# Substitutions in a nanobody against a plasmid-related protein

The target is a plasmid-related protein from Pseudomonadota: MTVEETLLNRYGGSPLLSLEQLAEVLHRSKDGLRISLSSDNEMSAKLRSCKVKIGRRIYFKTSAIARVIEEA

The starting nanobody, numbered sequentially along its chain, is: AVQLQASGGGFVQPGGSLRLSCAASGFTISNSNLGWFRQAPGKEREFVSYIILRVNFTYYADSVKGRFTISRDNSKNTVYLQMNSLRAEDTATYYCAKGERRVKSVSAATMLYWGQGTQVTVSS

Predicted complex (target, then binder):
């Protein structure tokens, strides 16, 4: 079983994760994750590269998040 | 040398609970990927749970989701498996295993090191 398969199963097959869902994945609070995404470090940069904006909402590509977790 | 020591197995009634421990030596778990597998007689060793410690990512086999929780205590260099609501089909030898740093797929075939098993028997 892969990380991507796990994320898809957990979140209804969605190709995108909300900020709240990503916080659940990483066992962080939503606010804690929001703050860390502004940090100047390699992990924060990798997570930001997974971000997509759709309208006024921010999401994260499920497949890209899976790669970041696999390579951690 | 990398060593993994699983313990905490035993006999328990259906609906009961057990907590397994996997004490690691020869490496620090905080930068590692560790998991639990189990094997019933006549069956292949199957995935139970896994943790990618650097990002605190956990995942579980569908058969144990909601009942089992993998956790860690870095100060004791130990990973745990809390098993609740145990059923007869959970009867197996449970193994702790260390996987590769970069995780593409988690299966028995991708584990690098195995601990000795600890027996869990669930029966009335």

All structures and binding effects described here are computed predictions, and none has been measured.

## I52W and S105V

What is the net effect on binding when the starting design takes I52W in CDR2 and S105V in CDR3?

Prediction: A net loss. The binder's Ile52 becomes a much bulkier tryptophan, and its polar Ser105 becomes a hydrophobic valine. Neither design can be placed reliably on the target, so contacts cannot explain the loss, and neither substitution can be blamed alone. The starting sequence remains the working design, on which the next mutant is built.

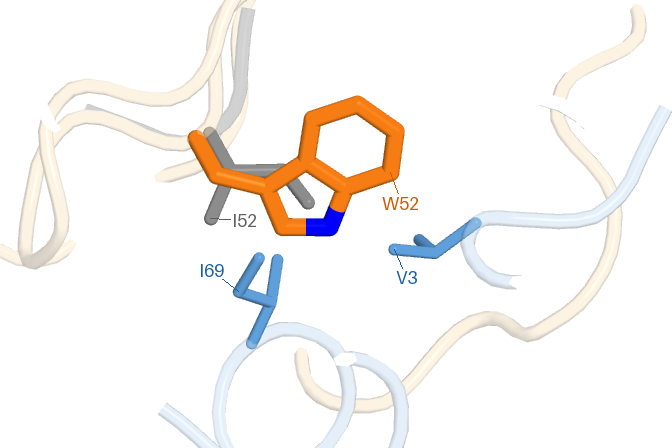
I52W near target Val3 and Ile69, with the old side chain in gray, the new one in orange and the target's residues in blue. In every panel, a dashed line is a polar contact in that particular model; a bond that most other predictions lack is treated as absent in the text.

## R54Y and K104N

Could R54Y with K104N weaken the interaction with the target?

Prediction: Yes, it likely does. The pair removes two positive charges from the binder, Arg54 in CDR2 and Lys104 in CDR3. The binding geometry is uncertain before and after, so the loss cannot be traced to a contact. Both substitutions are dropped.

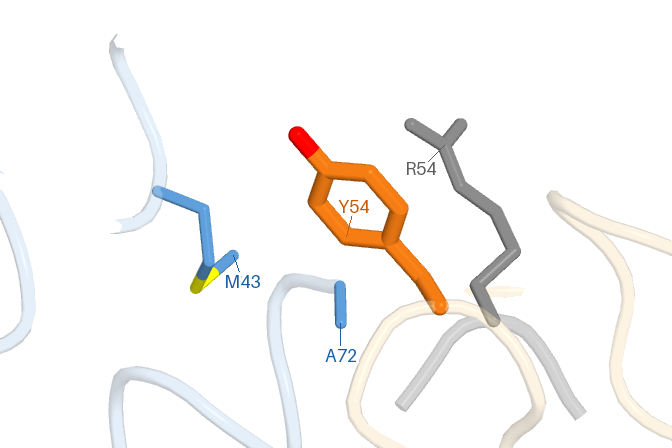
R54Y near target Met43 and Ala72.

## K104S

How does the K104S mutant compare with the working design in affinity?

Prediction: It falls short. Again there is no dependable model of the complex. Both mutants that replace the binder's Lys104 with a shorter, neutral residue fare worse, which suggests that length or positive charge is useful here. Lys104 stays.

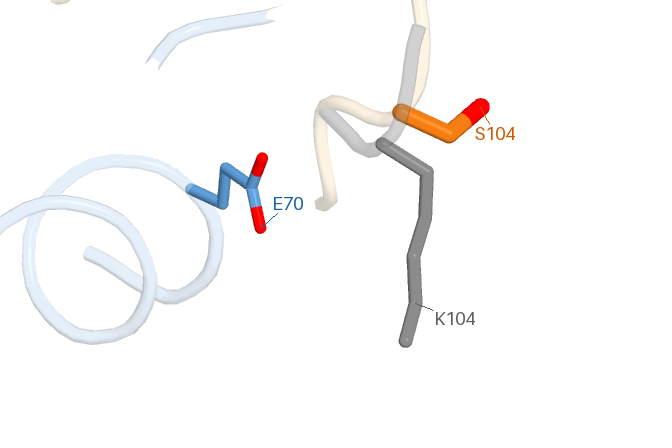
K104S near target Glu70.

## S105R

Does S105R strengthen, weaken or preserve binding?

Prediction: It strengthens binding, by this estimate. The nanobody now takes a well-defined position on the target. Its new Arg105 rests against target Thr2 and forms a salt bridge with Glu5, on the target's first helix. Arginine offers reach and charge that serine lacks, which plausibly anchors CDR3. S105R enters the working design.

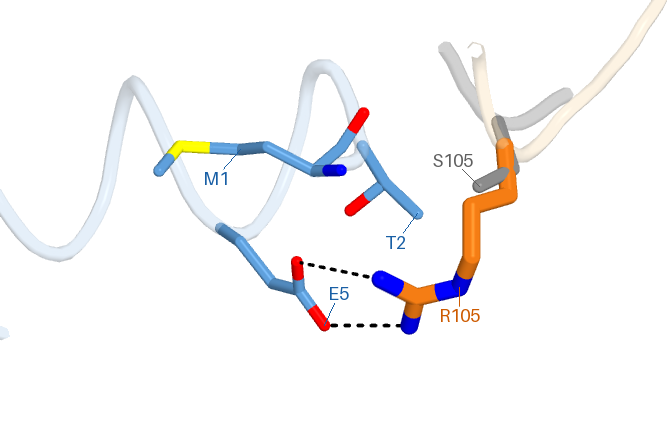
S105R with target Met1, Thr2 and Glu5.

## F57Y

Does F57Y make this nanobody a better binder?

Prediction: Yes, it does. In CDR2, Phe57 sits on a largely hydrophobic patch made of target Val3, Thr6, Leu7, Val25 and Ile69. Tyr57 keeps the nonpolar contacts and adds a hydrogen bond to Thr6. The gain probably comes from engaging the patch's polar residue while keeping the aromatic ring. F57Y is carried forward.

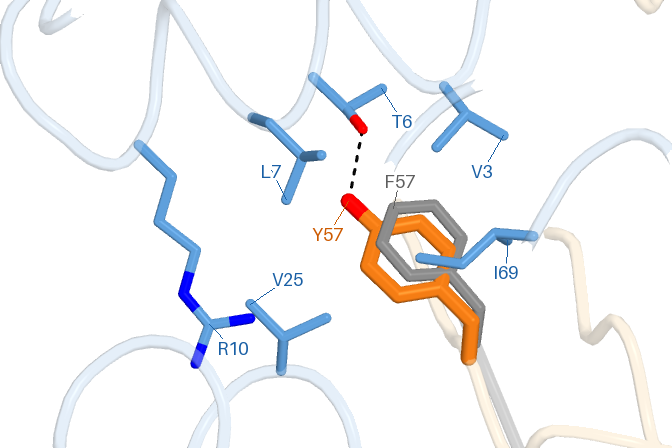
F57Y among target Val3, Thr6, Leu7, Arg10, Val25 and Ile69.

## Y57R

Which binds the target more strongly, the Y57R mutant or the working design?

Prediction: The working design, by a wide margin. The binder's Tyr57 covers the hydrophobic patch and hydrogen-bonds to target Thr6, whereas with arginine the complex can no longer be modelled with confidence. Burying a charge among valine, leucine and isoleucine side chains is costly, a likely reason for the drop. Tyr57 stays.

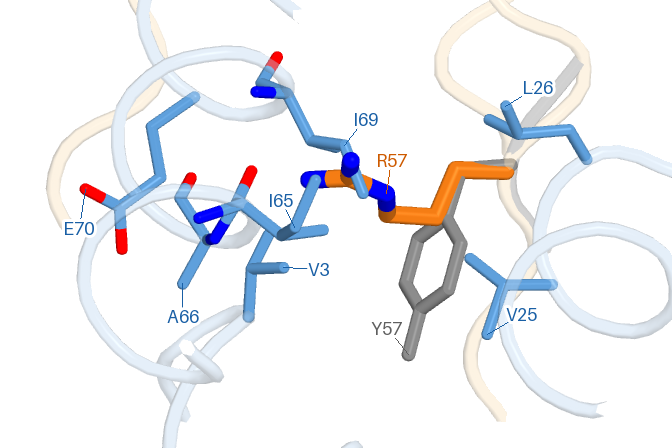
Y57R, laid onto the earlier design's pose, with target Val3, Val25, Leu26, Ile65, Ala66, Ile69 and Glu70.

## Y59S

What is the net effect on binding when the working design takes Y59S?

Prediction: Essentially none. Tyr59 in CDR2 lies against target Met1 and Thr6, while serine only grazes Thr6 and Arg10. The binder also loses framework Phe47's contact with target Met1, and the hydrogen bonds from its Asn56 backbone to target His27 and from its Tyr57 to target Thr6. The contacts do not explain why these losses cost so little. Without a gain, Y59S is set aside.

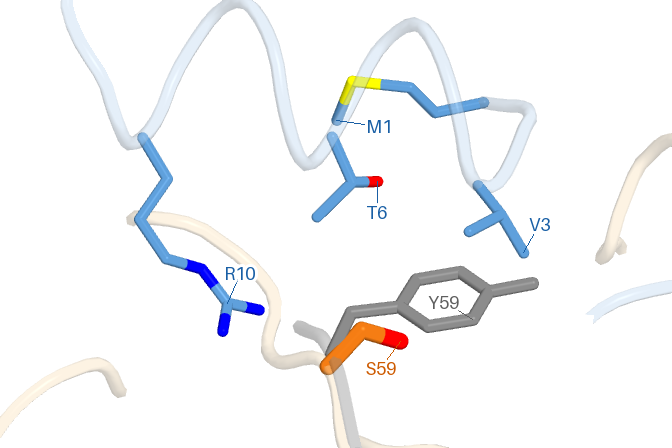
Y59S with target Met1, Val3, Thr6 and Arg10.

## N56G

Could N56G weaken the interaction?

Prediction: Unlikely; it should stay similar. Asn56 in CDR2 leans on target His27 and hydrogen-bonds to it through the backbone. Glycine loses the packing but keeps the bond, which needs no side chain. Nearby, binder Ile52 gains contact with target Ile69 as binder Val55 parts from target Ala72, possibly an even trade. The working design keeps Asn56.

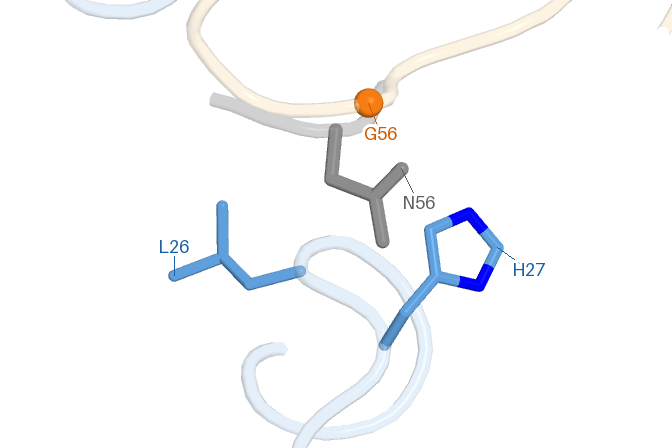
N56G beside target Leu26 and His27.

## R101I and R105H

How does the mutant carrying R101I and R105H compare with the working design in affinity?

Prediction: It falls short. In CDR3, Arg101 hydrogen-bonds to the backbone of target Ala72, a residue that isoleucine hardly reaches. The binder's His105 still meets target Thr2 but loses the salt bridge to Glu5, as might be expected of a shorter, mostly neutral side chain. Either lost polar interaction could be responsible, and both arginines are retained.

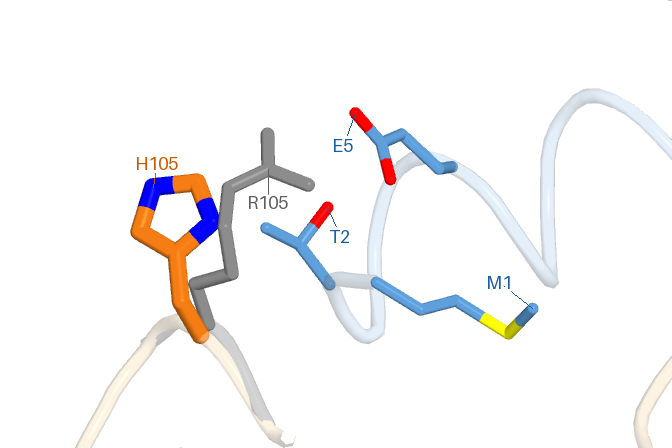
R105H with target Met1, Thr2 and Glu5.

## R101W

What is the best estimate for R101W: stronger, weaker or unchanged binding?

Prediction: Weaker. Tryptophan preserves the hydrogen bond to the backbone of target Ala72, but the binder's neighboring Arg102 loses its backbone hydrogen bond with target Glu70. The bulky ring may shift the loop, and giving up a positive charge near the target's acidic C-terminal end may also hurt. Arg101 stays.

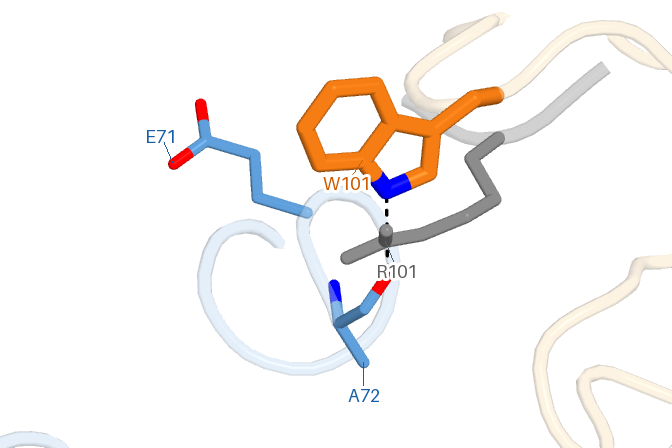
R101W beside target Glu71 and Ala72.

## R102G

Does R102G make the nanobody a better binder?

Prediction: Yes. Glycine gives up this CDR3 arginine's contact with target Glu71 but keeps the backbone-to-backbone hydrogen bond with Glu70. Binder Ile52 and Arg101 now settle against target Ile69 and Ala72, respectively, although binder Phe47 leaves target Met1. The backbone seems to be the useful part of this position, and glycine's flexibility may let its neighbors fit more closely. R102G joins the working design.

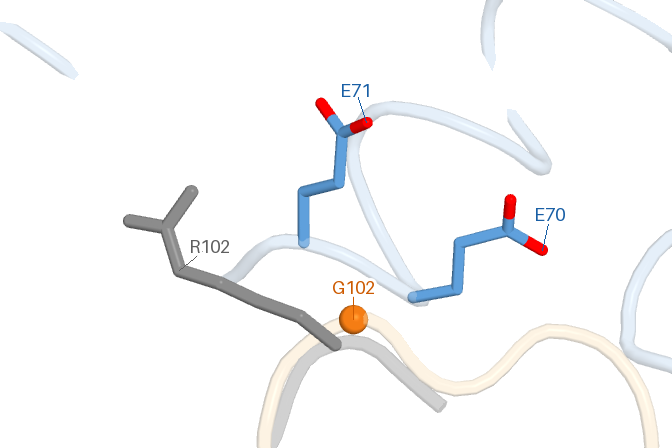
R102G beside target Glu70 and Glu71.

## V55W and R105I

Which binds more strongly, the mutant with V55W and R105I or the working design?

Prediction: The working design. Val55 in CDR2 contacts target Met43, Ile69 and Ala72. Tryptophan adds Leu26, Leu47 and Val68, with a hydrogen bond to the Val68 backbone, and binder Phe47 regains target Met1. However, binder Ile105 cannot form the salt bridge to target Glu5 and only brushes Met1 and Thr2, while binder Arg54 comes close to the similarly charged target Lys46.

These electrostatic costs may outweigh the extra packing, though the effect of V55W alone is unknown. Neither substitution is kept.

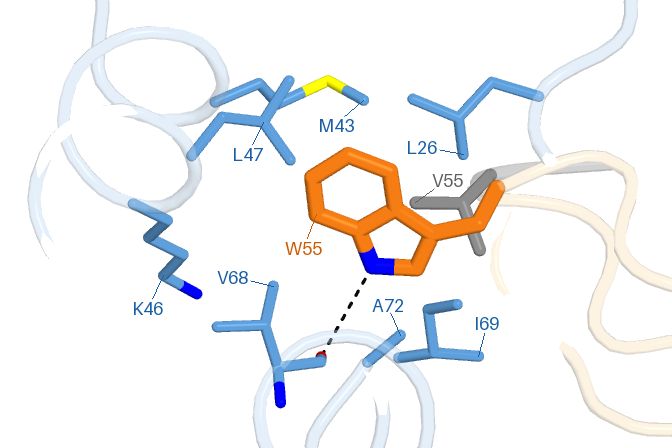
V55W among target Leu26, Met43, Lys46, Leu47, Val68, Ile69 and Ala72.

## Y57M

What is the net effect of Y57M on binding?

Prediction: A large loss. Methionine touches the same target residues as tyrosine, namely Val3, Thr6, Leu7, Val25 and Ile69, but makes no hydrogen bond to Thr6. Hydrophobic contact alone appears insufficient: besides lacking the hydroxyl, a flexible chain probably fills this patch less well than a broad, rigid ring. The binder keeps Tyr57.

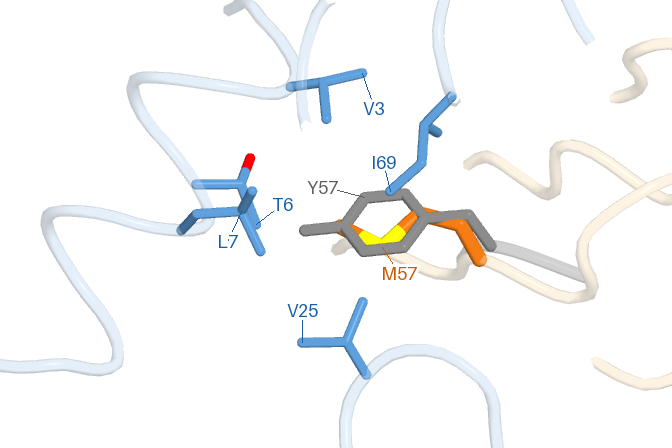
Y57M among target Val3, Thr6, Leu7, Val25 and Ile69.

## K104R

Could K104R weaken the interaction with the target?

Prediction: Unlikely; it should remain about the same. The binder's Lys104 lies against target Thr2 and Glu70, close to the positive charge of target Arg67. Arginine forms a salt bridge with Glu70 but loses Thr2, and binder Phe47 recovers its contact with target Met1. The new salt bridge brings no clear benefit, suggesting that either long, positive side chain serves here. Lys104 stays.

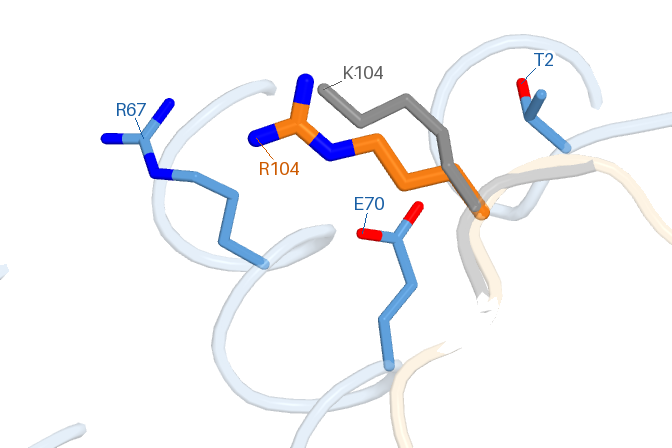
K104R with target Thr2, Arg67 and Glu70.

## V55L and N56V

How does the mutant with V55L and N56V compare with the working design in affinity?

Prediction: It outperforms the working design. In CDR2, Leu55 keeps target Ile69 and Ala72 and exchanges Met43 for Leu26. The binder's Val56 preserves both the packing and the backbone hydrogen bond with target His27. Leucine may fit the hydrophobic surface better, and the branched valine may steady the backbone, but their contributions cannot be separated. Both are carried forward.

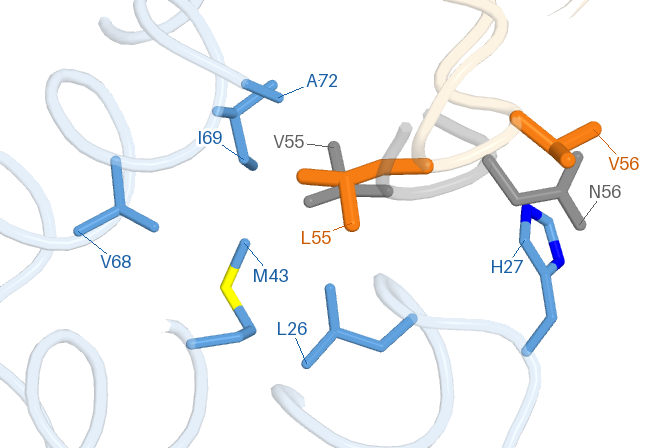
V55L and N56V with target Leu26, His27, Met43, Val68, Ile69 and Ala72.

## I52F

Is I52F expected to strengthen, weaken or preserve binding?

Prediction: It weakens binding greatly. The binder's Ile52 rests on target Ile69. Phenylalanine also reaches Val3 and Glu70, and binder Leu55 gains target Val68. These added contacts do not account for the loss, although one possibility is that the ring crowds a space better suited to isoleucine. Ile52 is retained.

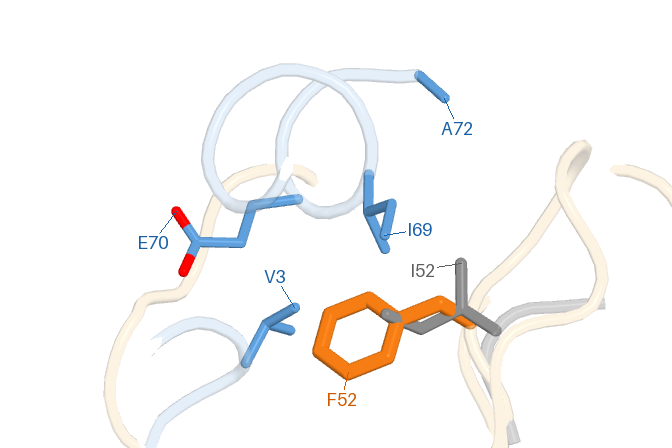
I52F with target Val3, Ile69, Glu70 and Ala72.

## Y57H

Does Y57H make this nanobody a better binder?

Prediction: No, a far worse one. Histidine keeps a hydrogen bond to target Thr6 and contact with Val3 and Ile69, but loses Leu7 and Val25. In CDR3, Val106 also loses its backbone hydrogen bond with target Met1. The smaller, more polar ring probably covers too little of the hydrophobic patch, and the bond to Thr6 does not appear to compensate. Tyr57 stays.

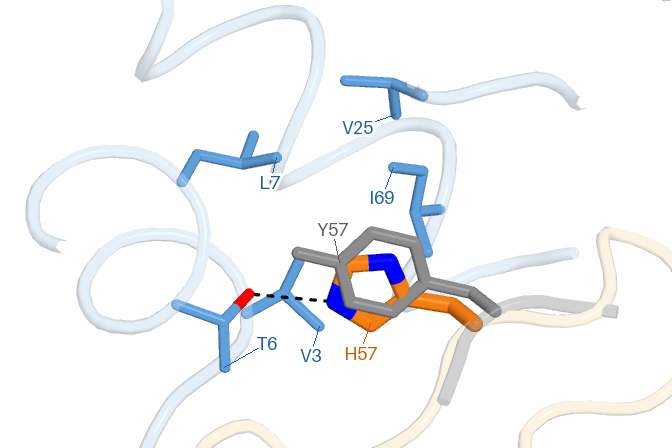
Y57H among target Val3, Thr6, Leu7, Val25 and Ile69.

## The final design

The best design overall carries V55L, N56V, F57Y, R102G and S105R. It is predicted to bind far better than the starting nanobody, with a confidently modelled interface.

Its sequence is: AVQLQASGGGFVQPGGSLRLSCAASGFTISNSNLGWFRQAPGKEREFVSYIILRLVYTYYADSVKGRFTISRDNSKNTVYLQMNSLRAEDTATYYCAKGERGVKRVSAATMLYWGQGTQVTVSS

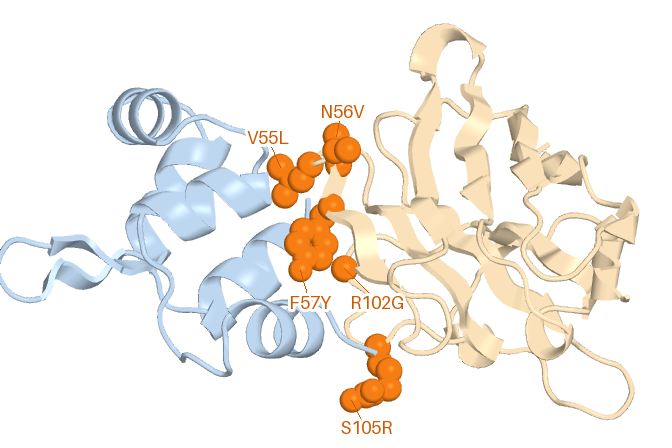
The whole final complex, with the target in pale blue, the binder in pale orange and the side chains that differ from the start as orange spheres.

## What does this target want from a binder?

The predictions favor hydrophobic CDR2 side chains against the target's helices. Binder position 57 does best with tyrosine, whose ring covers target Val3, Leu7, Val25 and Ile69 while it hydrogen-bonds to Thr6. Beside it, they favor isoleucine at 52, against target Ile69, and the pair Leu55 and Val56, against target Leu26 and His27. Binder Tyr59 and Phe47 also touch the target, though position 59 tolerates serine.

In CDR3, the predictions favor long, positive side chains and backbone hydrogen bonds that engage both ends of the target chain. Binder Arg105 pairs with target Glu5, binder Arg101 bonds to the backbone of target Glu71 and Ala72, and lysine or arginine at 104 meets target Glu70. The binder's Gly102 and Val106 bond backbone to backbone with target Glu70 and Met1, respectively.

The predictions argue most strongly against arginine, methionine or histidine at binder position 57 and phenylalanine at 52. Every mutant that removes the positive charge at 101, 104 or 105 also fares worse, although the evidence for removal at 105 comes from paired substitutions. Extra contacts alone are a poor guide, since the modelled interface appears to reward matching shape and charge more than added bulk.